The target is a bacterial DUF4242 domain-containing protein.

Target sequence: MPRYLIERDLPGAANLTTEDLAKIARTSNDAVASLGVPYTWVTSYVAGDKIYCVHEAQDAETIREHARRGGFPCTLVAEVTNEFGPQTADLMPAR

Starting nanobody, numbered sequentially along the chain: EVQLVESGGGLVQPGRSLTLSCAASGFIVSKNTVGWYRQAPGKQRELVAAIFSKIANYADSVKGRFTISRDNAKNSIYLQMNSLRPEDTALYYCAKANENVLFWPAAEDVAYWGQGTQVTVSS

Folding the sequences together gives this model.
């Protein structure tokens, strides 16, 4: 399934407590279960006034429907087309 | 029994300010998503502002002018409305969202409504 990066504008997100994050996670898991289609919540990062989520779903419409069901903002939904890191340099010998 | 009682509505001139209050009972405001909605004549109810934990969200039409806040000791929520415009004229409702919607509950995601308080912005 395609992987998506989602940006969510949530002013004050840096101040969310562990209890808050647990309720957010339960809400997300319940929304996933309600979709009735394959869907994976991979991980989420709280960074400043934003939450960045990585989900896998068939299309961006499914990502937006998950967001509607859970009441999650969706500022950006972008398909992840490539992933790379420090070891990617090893795939191309020095010229 | 869940109850939400709004107050503070009235008639004000454009550019003025108004503070709405909502006293809640039957649930703990600080553990739920609560918000303010409005319904102008001939329009559907629309979310104006919602608060969950320390996160407040606003409709684009009111950002920078309206502020939602909470007083946990009084189990109450407030809406400070500054720089009021004629298009802000509406019946304003305090509401508790369903537990399955956190940050931006649409009107259909509301579990309990207050009775509403009228705000009229007119010369």
């Amino acid at each position: 399934m395609p992987r998506y990066l989602i940006e969510r504008d949530l002013p004050g997100a840096a101040n969310l407590t562990t209890e808050d994050l647990a309720k957010i996670a339960r809400t997300s898991n319940d929304a996933v279960a309600s979709l009735g289609v394959p869907y994976t919540w991979v991980t989420s990062y709280v960074a400043g006034d934003k939450i960045y989520c990585v989900h896998e779903a068939q299309d961006a419409e499914t990502i937006r429907e998950h967001a509607r069901r859970g009441g999650f903002p969706c500022t950006l939904v972008a398909e992840v087309t490539n992933e790379f890191g420090p070891q990617t340099a090893d795939l191309m010998p020095a010229r | 029994e869940v109850q939400l009682v709004e107050s503070g509505g009235g008639l004000v001139q454009p550019g003025r300010s108004l503070t709405l209050s909502c006293a809640a009972s039957g649930f703990i405001v600080s553990k739920n998503t609560v918000g303010w909605y409005r319904q102008a004549p001939g329009k559907q109810r629309e979310l104006v502002a919602a608060i969950f934990s320390k996160i407040a969200n606003y409709a684009d039409s009111v950002k920078g002018r309206f502020t939602i806040s909470r007083d946990n000791a009084k189990n109450s929520i407030y809406l400070q409305m500054n720089s009021l415009r004629p298009e802000d004229t509406a019946l304003y409702y305090c509401a508790k969202a369903n537990e399955n919607v956190l940050f931006w509950p649409a009107a259909e995601d509301v579990a309990y409504w207050g009775q509403g308080t009228q705000v009229t912005v007119s010369s």

All structures and binding effects described here are computed predictions, and none has been measured.

## Ser53Gly + Ile55Pro

In the binder's CDR2 loop, Ser53 hydrogen-bonds to target Asp20, and Ile55 rests against target Leu10, Gly12 and Leu16. Which way does predicted binding move with Ser53Gly + Ile55Pro?

Sharply downward, so the starting design remains the current lead. The variant has no reliable bound position. Glycine removes a hydrogen-bonding hydroxyl and proline constrains the backbone, and either could be responsible.

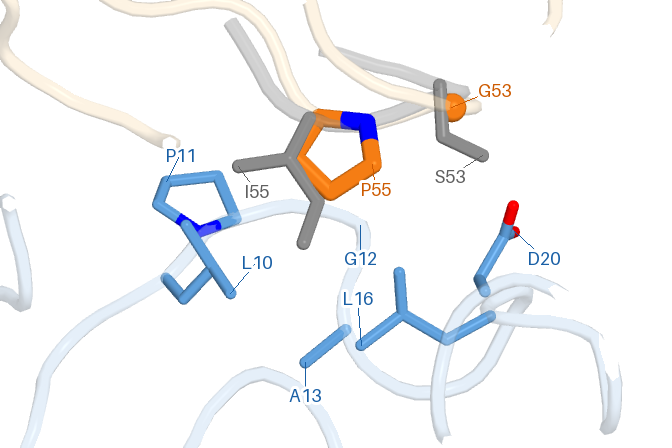
Ser53Gly + Ile55Pro, with old side chains in gray, new ones in orange and target residues, including Leu10, Leu16 and Asp20, in blue. Here and below, any dashes link polar atoms that lie close in one sampled model; a bond that most other predictions lack is treated as absent in the text.

## Leu102Thr + Trp104Gln

In CDR3, Leu102 lies against Lys23, Ile24 and Thr27 on a target helix. Its backbone bonds to target Gly70, and that of Trp104 to target Gly71. Does predicted binding drop with Leu102Thr + Trp104Gln?

No, it holds about steady, and neither mutation is kept. Both backbone bonds survive. Thr102 loses Lys23 but adds a hydrogen bond to Gly70, Gln104 meets target Gly71 and Pro73, and binder Val101 settles against Gly70. Gains and losses may cancel.

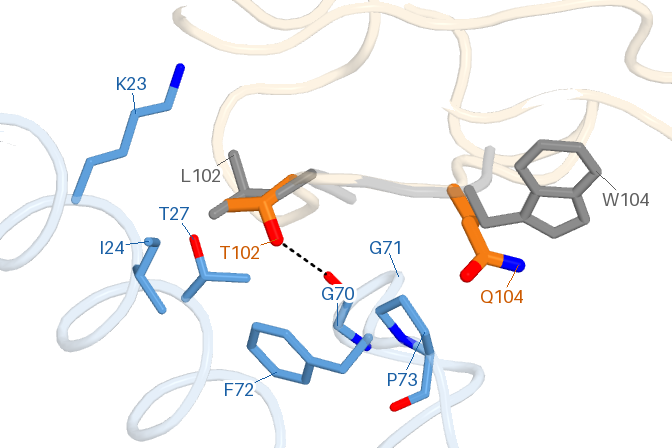
Leu102Thr + Trp104Gln beside target Lys23, Ile24, Thr27, Gly70, Gly71 and Pro73.

## Lys31Leu + Asn57Thr

Lys31 in CDR1 bonds to target Lys23 through its backbone, while Asn57 in CDR2 grazes target Asp9, Leu10 and Pro11. Is Lys31Leu + Asn57Thr positive, negative or neutral for predicted affinity?

Neutral, most likely, and the current lead stands. Leu31 keeps the backbone bond, and Thr57 makes no lasting contact. Neither original side chain seems to contribute much here.

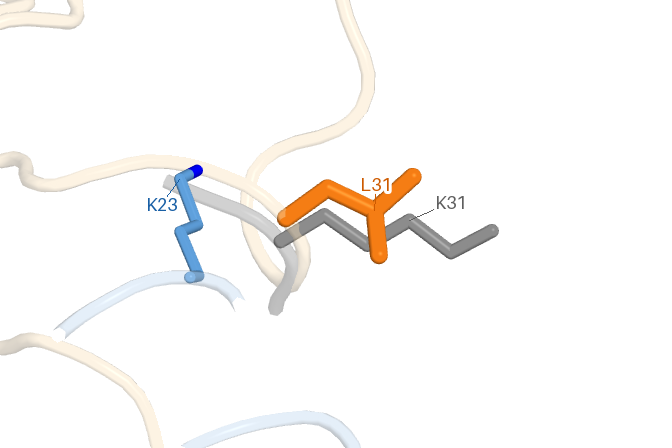
Lys31Leu next to target Lys23.

## Ile28Thr + Lys31Ile + Phe52Trp

Ile28 in CDR1 has no stable target contact. Target Lys23 meets both the backbone of Lys31 and CDR2's Phe52. Is predicted binding diminished by Ile28Thr + Lys31Ile + Phe52Trp?

No, it is enhanced, and this variant becomes the current lead. Trp52 spans target Asp20, Lys23 and Ile24, while Thr28 and Ile31 make no persistent contact. Binder Lys54 gains a salt bridge to Asp20, and binder Glu99 a backbone hydrogen bond to Lys23. The larger ring plausibly covers the helix better, though its effect is not isolated.

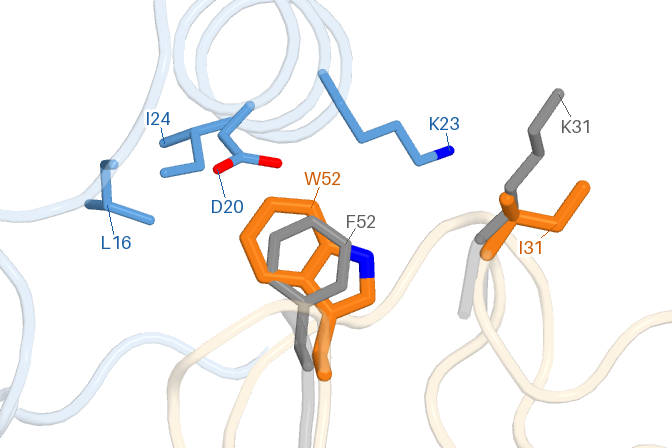
Lys31Ile + Phe52Trp with target Leu16, Asp20, Lys23 and Ile24.

## Ile55Val + Phe103Tyr

Binder Ile55 touches target Leu10, Gly12 and Leu16. Phe103 in CDR3 sits among target Leu10, Ile24, Phe72 and Pro73, with its backbone bonded to Gly71. Where does Ile55Val + Phe103Tyr take modelled binding?

Far downward, and both mutations are discarded. No dependable complex emerges. The changes look conservative, but valine may leave a gap, and tyrosine may force a polar hydroxyl into greasy surroundings.

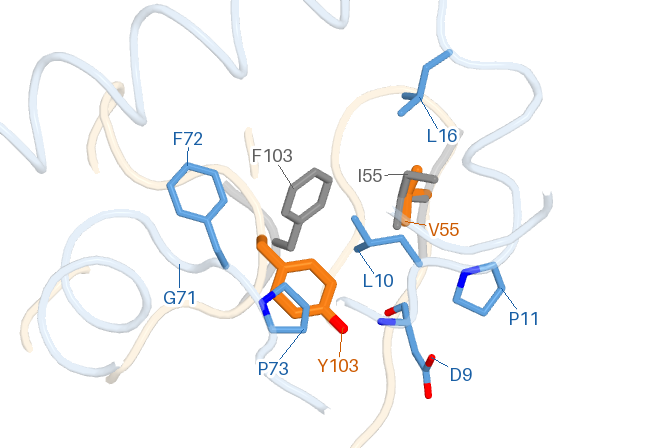
Ile55Val + Phe103Tyr laid onto the earlier design's pose, near target Leu10, Leu16, Phe72 and Pro73.

## Lys54Arg + Ile55Leu + Leu102Lys

Binder Lys54 contacts target Asn15 and pairs with Asp20. Ile55 lies on the target loop carrying Leu10 and Leu16, and Leu102 on the helix around Ile24. Does expected binding fall with Lys54Arg + Ile55Leu + Leu102Lys?

Yes, steeply, so the current lead stays. The binder cannot be placed with confidence. Lys102 would bring a positive charge near target Lys23, a plausible penalty, but reshaping positions 54 and 55 could also hurt.

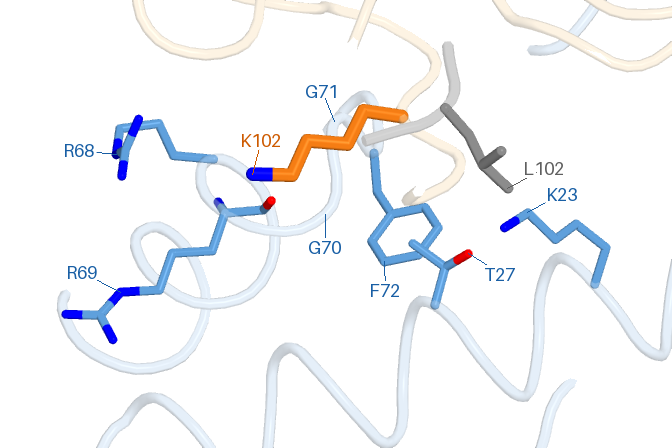
Leu102Lys laid onto the earlier design's pose, near target Lys23, Thr27 and Gly70.

## Asn57Thr + Trp104Tyr

Binder Asn57 only brushes target Asp9, Leu10 and Pro11, and Trp104 holds target Gly71 through its backbone. How does Asn57Thr + Trp104Tyr rate for predicted affinity?

Strongly positive, making this the current lead. Tyr104 retains the backbone bond and adds packing against target Pro73, while Thr57 just skims Leu10. Aromatic rings often sit well on proline, and the smaller ring may fit better here. Since Asn57Thr was part of a neutral pair earlier, tyrosine is the likelier contributor.

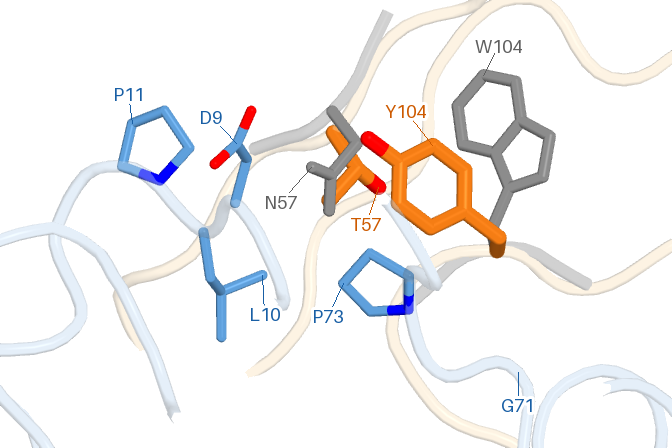
Asn57Thr + Trp104Tyr with target Asp9, Leu10, Pro11, Gly71 and Pro73.

## Tyr104Glu + Ala106Glu

In CDR3, Tyr104 engages target Gly71 and Pro73, whereas Ala106 has no regular partner. Is computed binding weakened by Tyr104Glu + Ala106Glu?

Yes, it is weakened, and the variant is set aside. Glu104 keeps both contacts and Glu106 forms a salt bridge with target Arg68, but binder Val101 leaves Gly70. The new charge pair apparently cannot make up for losing that packing and the aromatic ring.

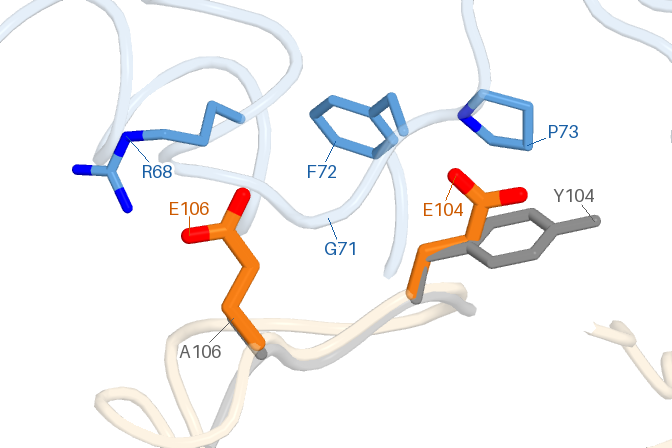
Tyr104Glu + Ala106Glu beside target Arg68, Gly71 and Pro73.

## Asn32Ser + Tyr104Trp

Asn32 in CDR1 makes no sustained contact, while Tyr104 bonds to target Gly71 and leans on Pro73. In which direction does Asn32Ser + Tyr104Trp move predicted binding?

Downward, leaving the current lead in place. Ser32 is also disengaged, and Trp104 keeps the backbone bond but loses Pro73. This supports a preference for tyrosine over tryptophan, although an indirect effect of Ser32 remains possible.

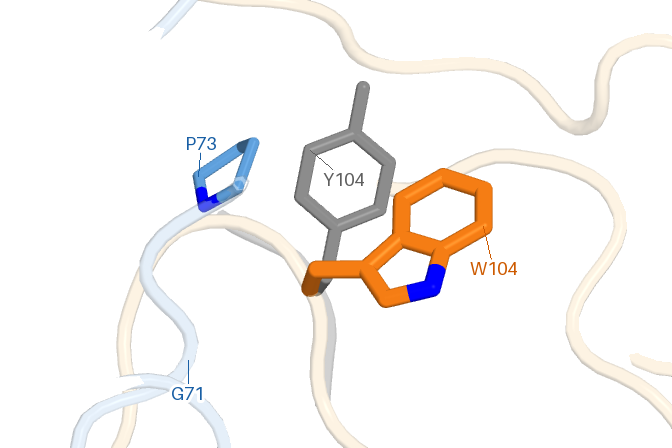
Tyr104Trp next to target Gly71 and Pro73.

## Ile31Glu + Lys54His

Binder Ile31 has no firm contact, and Lys54 touches target Asn15 while forming its salt bridge with Asp20. Does modelled binding drop with Ile31Glu + Lys54His?

No, it climbs, and both mutations join the current lead. His54 gives up the salt bridge, nestles against target Gly12, Asn15 and Leu16, and hydrogen-bonds to the Gly12 backbone. Glu31 finds no steady partner, so the close fit of the compact, polar ring is the more likely explanation.

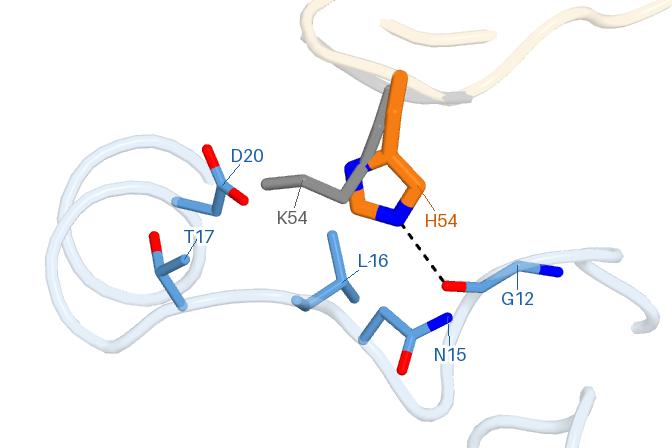
Lys54His among target Gly12, Asn15, Leu16 and Asp20.

## Thr57His + Val101Ala + Glu108Thr

Binder Thr57 skims target Leu10. In CDR3, Val101 rests on target Gly70, and Glu108 forms a salt bridge with target Arg68. Is Thr57His + Val101Ala + Glu108Thr a gain, a loss or neither for expected affinity?

A large loss, so none is retained. His57 and Ala101 make only glancing contacts, and Thr108 loses the salt bridge. Binder Glu99, Leu102 and Tyr104 also let go of Lys23, Thr27 and Pro73, respectively. Removing two supports at once may loosen much of CDR3.

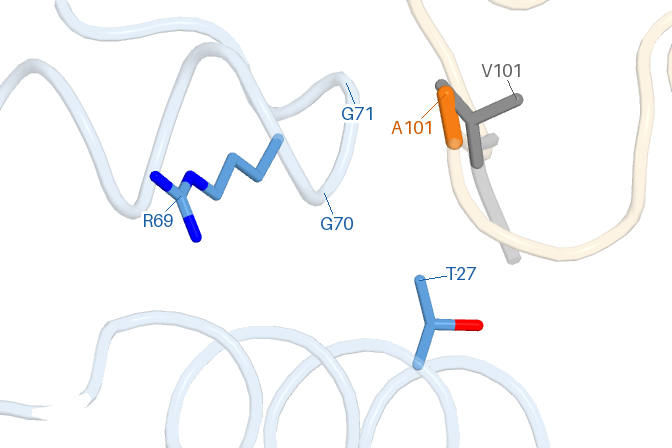
Val101Ala near target Thr27, Arg69, Gly70 and Gly71.

## Ile55Pro + Asp109Thr

Binder Ile55 covers target Leu10, Gly12 and Leu16, while Asp109 in CDR3 hardly reaches target Arg68. Is predicted binding diminished by Ile55Pro + Asp109Thr?

Yes, greatly, and the current lead is unchanged. Pro55 misses Leu16, and the hydrogen bonds from binder His54 to Gly12 and binder Glu99 to Lys23 disappear. Thr109 remains marginal, though binder Glu108 gains packing against Arg68. Proline probably covers too little surface and distorts CDR2.

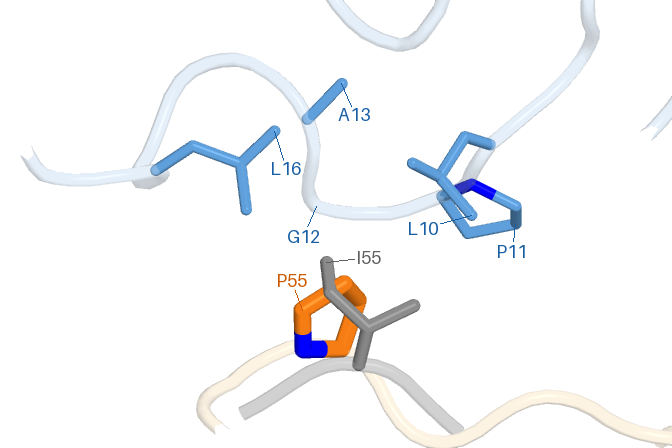
Ile55Pro against target Leu10, Gly12 and Leu16.

## Ile55Tyr + Glu108Trp

Binder Ile55 sits on that same target loop, and Glu108 pairs with target Arg68. Which way does computed binding go with Ile55Tyr + Glu108Trp?

A long way down, and neither is kept. Tyr55 touches target Gly12 and Leu16 and bonds to the Leu16 backbone, but loses Leu10. Binder His54 loses its Gly12 hydrogen bond and its packing against Asn15 and Leu16, suggesting that tyrosine crowds its neighbor. Trp108 forfeits the salt bridge, which may add to the cost.

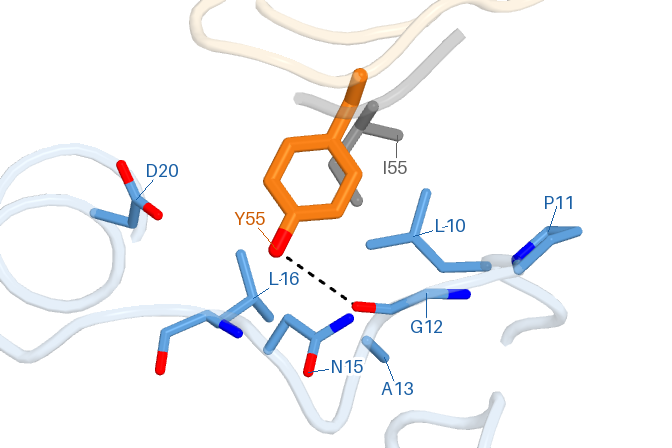
Ile55Tyr with target Leu10, Gly12, Asn15 and Leu16.

## Asn100Leu + Phe103Ser

In CDR3, Asn100 lightly touches target Thr27, Arg69 and Gly70, and Phe103 lies among target Leu10, Ile24, Phe72 and Pro73. Does predicted binding fall with Asn100Leu + Phe103Ser?

Yes, heavily, so the current lead holds. Ser103 adds a hydrogen bond to target Gly71 but no longer reaches Leu10 or Ile24. The binder shifts, with Leu100 landing on Lys23 and Ile24, and Leu102 leaving Lys23 and Thr27 for Leu10. This rearrangement seems a poor substitute for the phenyl ring.

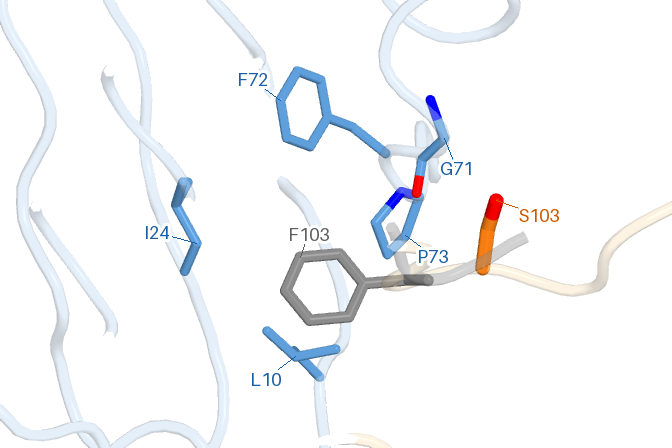
Phe103Ser among target Leu10, Ile24, Gly71, Phe72 and Pro73.

## Trp52Arg + Tyr104Asn

Binder Trp52 spreads over target Asp20, Lys23 and Ile24, and Tyr104 over target Gly71 and Pro73. Is Trp52Arg + Tyr104Asn positive, negative or neutral for modelled affinity?

Strongly negative, and the variant is dropped. Arg52 loses the packing and puts its positive charge near Lys23, Asn104 keeps only the backbone bond, and binder Glu99 loses its bond to Lys23. Repulsion and the removal of two aromatic surfaces could all contribute.

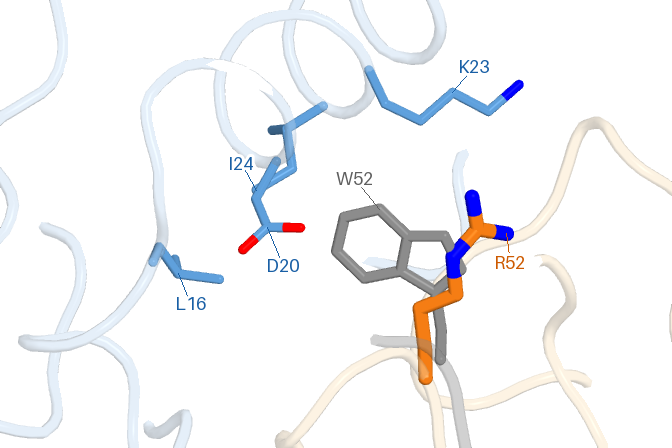
Trp52Arg beside target Asp20, Lys23 and Ile24.

## His54Lys + Ala97Ile + Asn100Asp

Binder His54 fits against target Gly12, Asn15 and Leu16. In CDR3, Ala97 has no consistent contact, and Asn100 grazes target Thr27, Arg69 and Gly70. Is expected binding reduced by His54Lys + Ala97Ile + Asn100Asp?

Yes, it is reduced, and none is adopted. Lys54 restores the salt bridge to target Asp20 but gives up Gly12 and Leu16. Ile97 makes no stable contact, and Asp100 sits near the like-charged target Asp30. The result fits a preference for histidine at 54, though repulsion could also explain it.

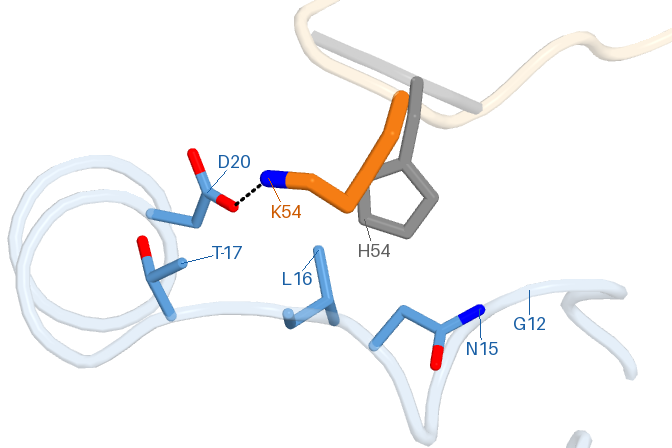
His54Lys with target Gly12, Asn15, Leu16 and Asp20.

## Val101Leu + Leu102Thr

Binder Val101 touches target Gly70, while Leu102 bonds to the Gly70 backbone and lies along target Lys23, Ile24 and Thr27. Where does predicted binding move with Val101Leu + Leu102Thr?

Steeply downward, so the current lead remains. Leu101 moves to Lys23 and Thr27, Thr102 trades its helix contacts and Gly70 bond for packing against Gly71, and binder Phe103 loses Pro73. Leu102Thr was tolerated alongside Trp104Gln in the starting design, so the larger residue at 101, or this particular combination, may push the loop out of register.

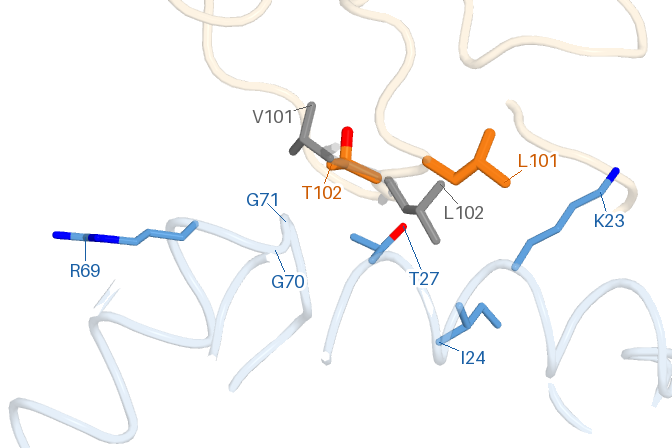
Val101Leu + Leu102Thr near target Lys23, Ile24, Thr27, Gly70 and Gly71.

## What the predictions favor

The best design overall carries Ile28Thr + Lys31Glu + Phe52Trp + Lys54His + Asn57Thr + Trp104Tyr. It has a confidently modelled interface and is predicted to bind far better than the start.

Its sequence: EVQLVESGGGLVQPGRSLTLSCAASGFTVSENTVGWYRQAPGKQRELVAAIWSHIATYADSVKGRFTISRDNAKNSIYLQMNSLRPEDTALYYCAKANENVLFYPAAEDVAYWGQGTQVTVSS

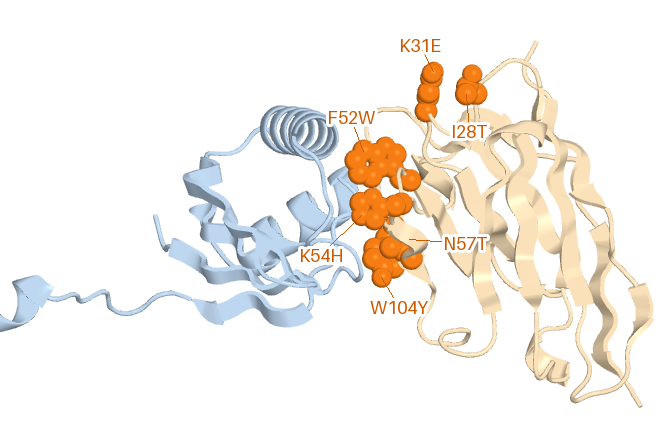
The whole final complex, with the target in pale blue, the binder in pale orange and side chains that differ from the start as orange spheres.

CDR2 and CDR3 carry the interface, while binder positions 28, 31 and 57 make little direct contact. Every variant combines mutations, so the preferences at single positions are inferences.

In CDR2, the predictions favor a broad aromatic Trp52 over the target helix, a small polar Ser53 bonding to target Asp20, and His54 with a branched, hydrophobic Ile55 against the target loop from Leu10 to Leu16. Every variant that replaces Ile55 is predicted to bind much worse, even with valine or leucine.

In CDR3, they favor a compact Val101, a hydrophobic Leu102, Phe103 in the nonpolar cluster and Tyr104 against target Pro73. Backbone bonds to target Lys23, Gly70 and Gly71 accompany this packing, and an acidic Glu108 pairs with target Arg68.

The predictions argue against positive charges near target Lys23, proline or extra bulk at binder position 55, resizing position 101 and adding polarity at 103. They also suggest that a new salt bridge or hydrogen bond seldom repays the loss of close packing on this target.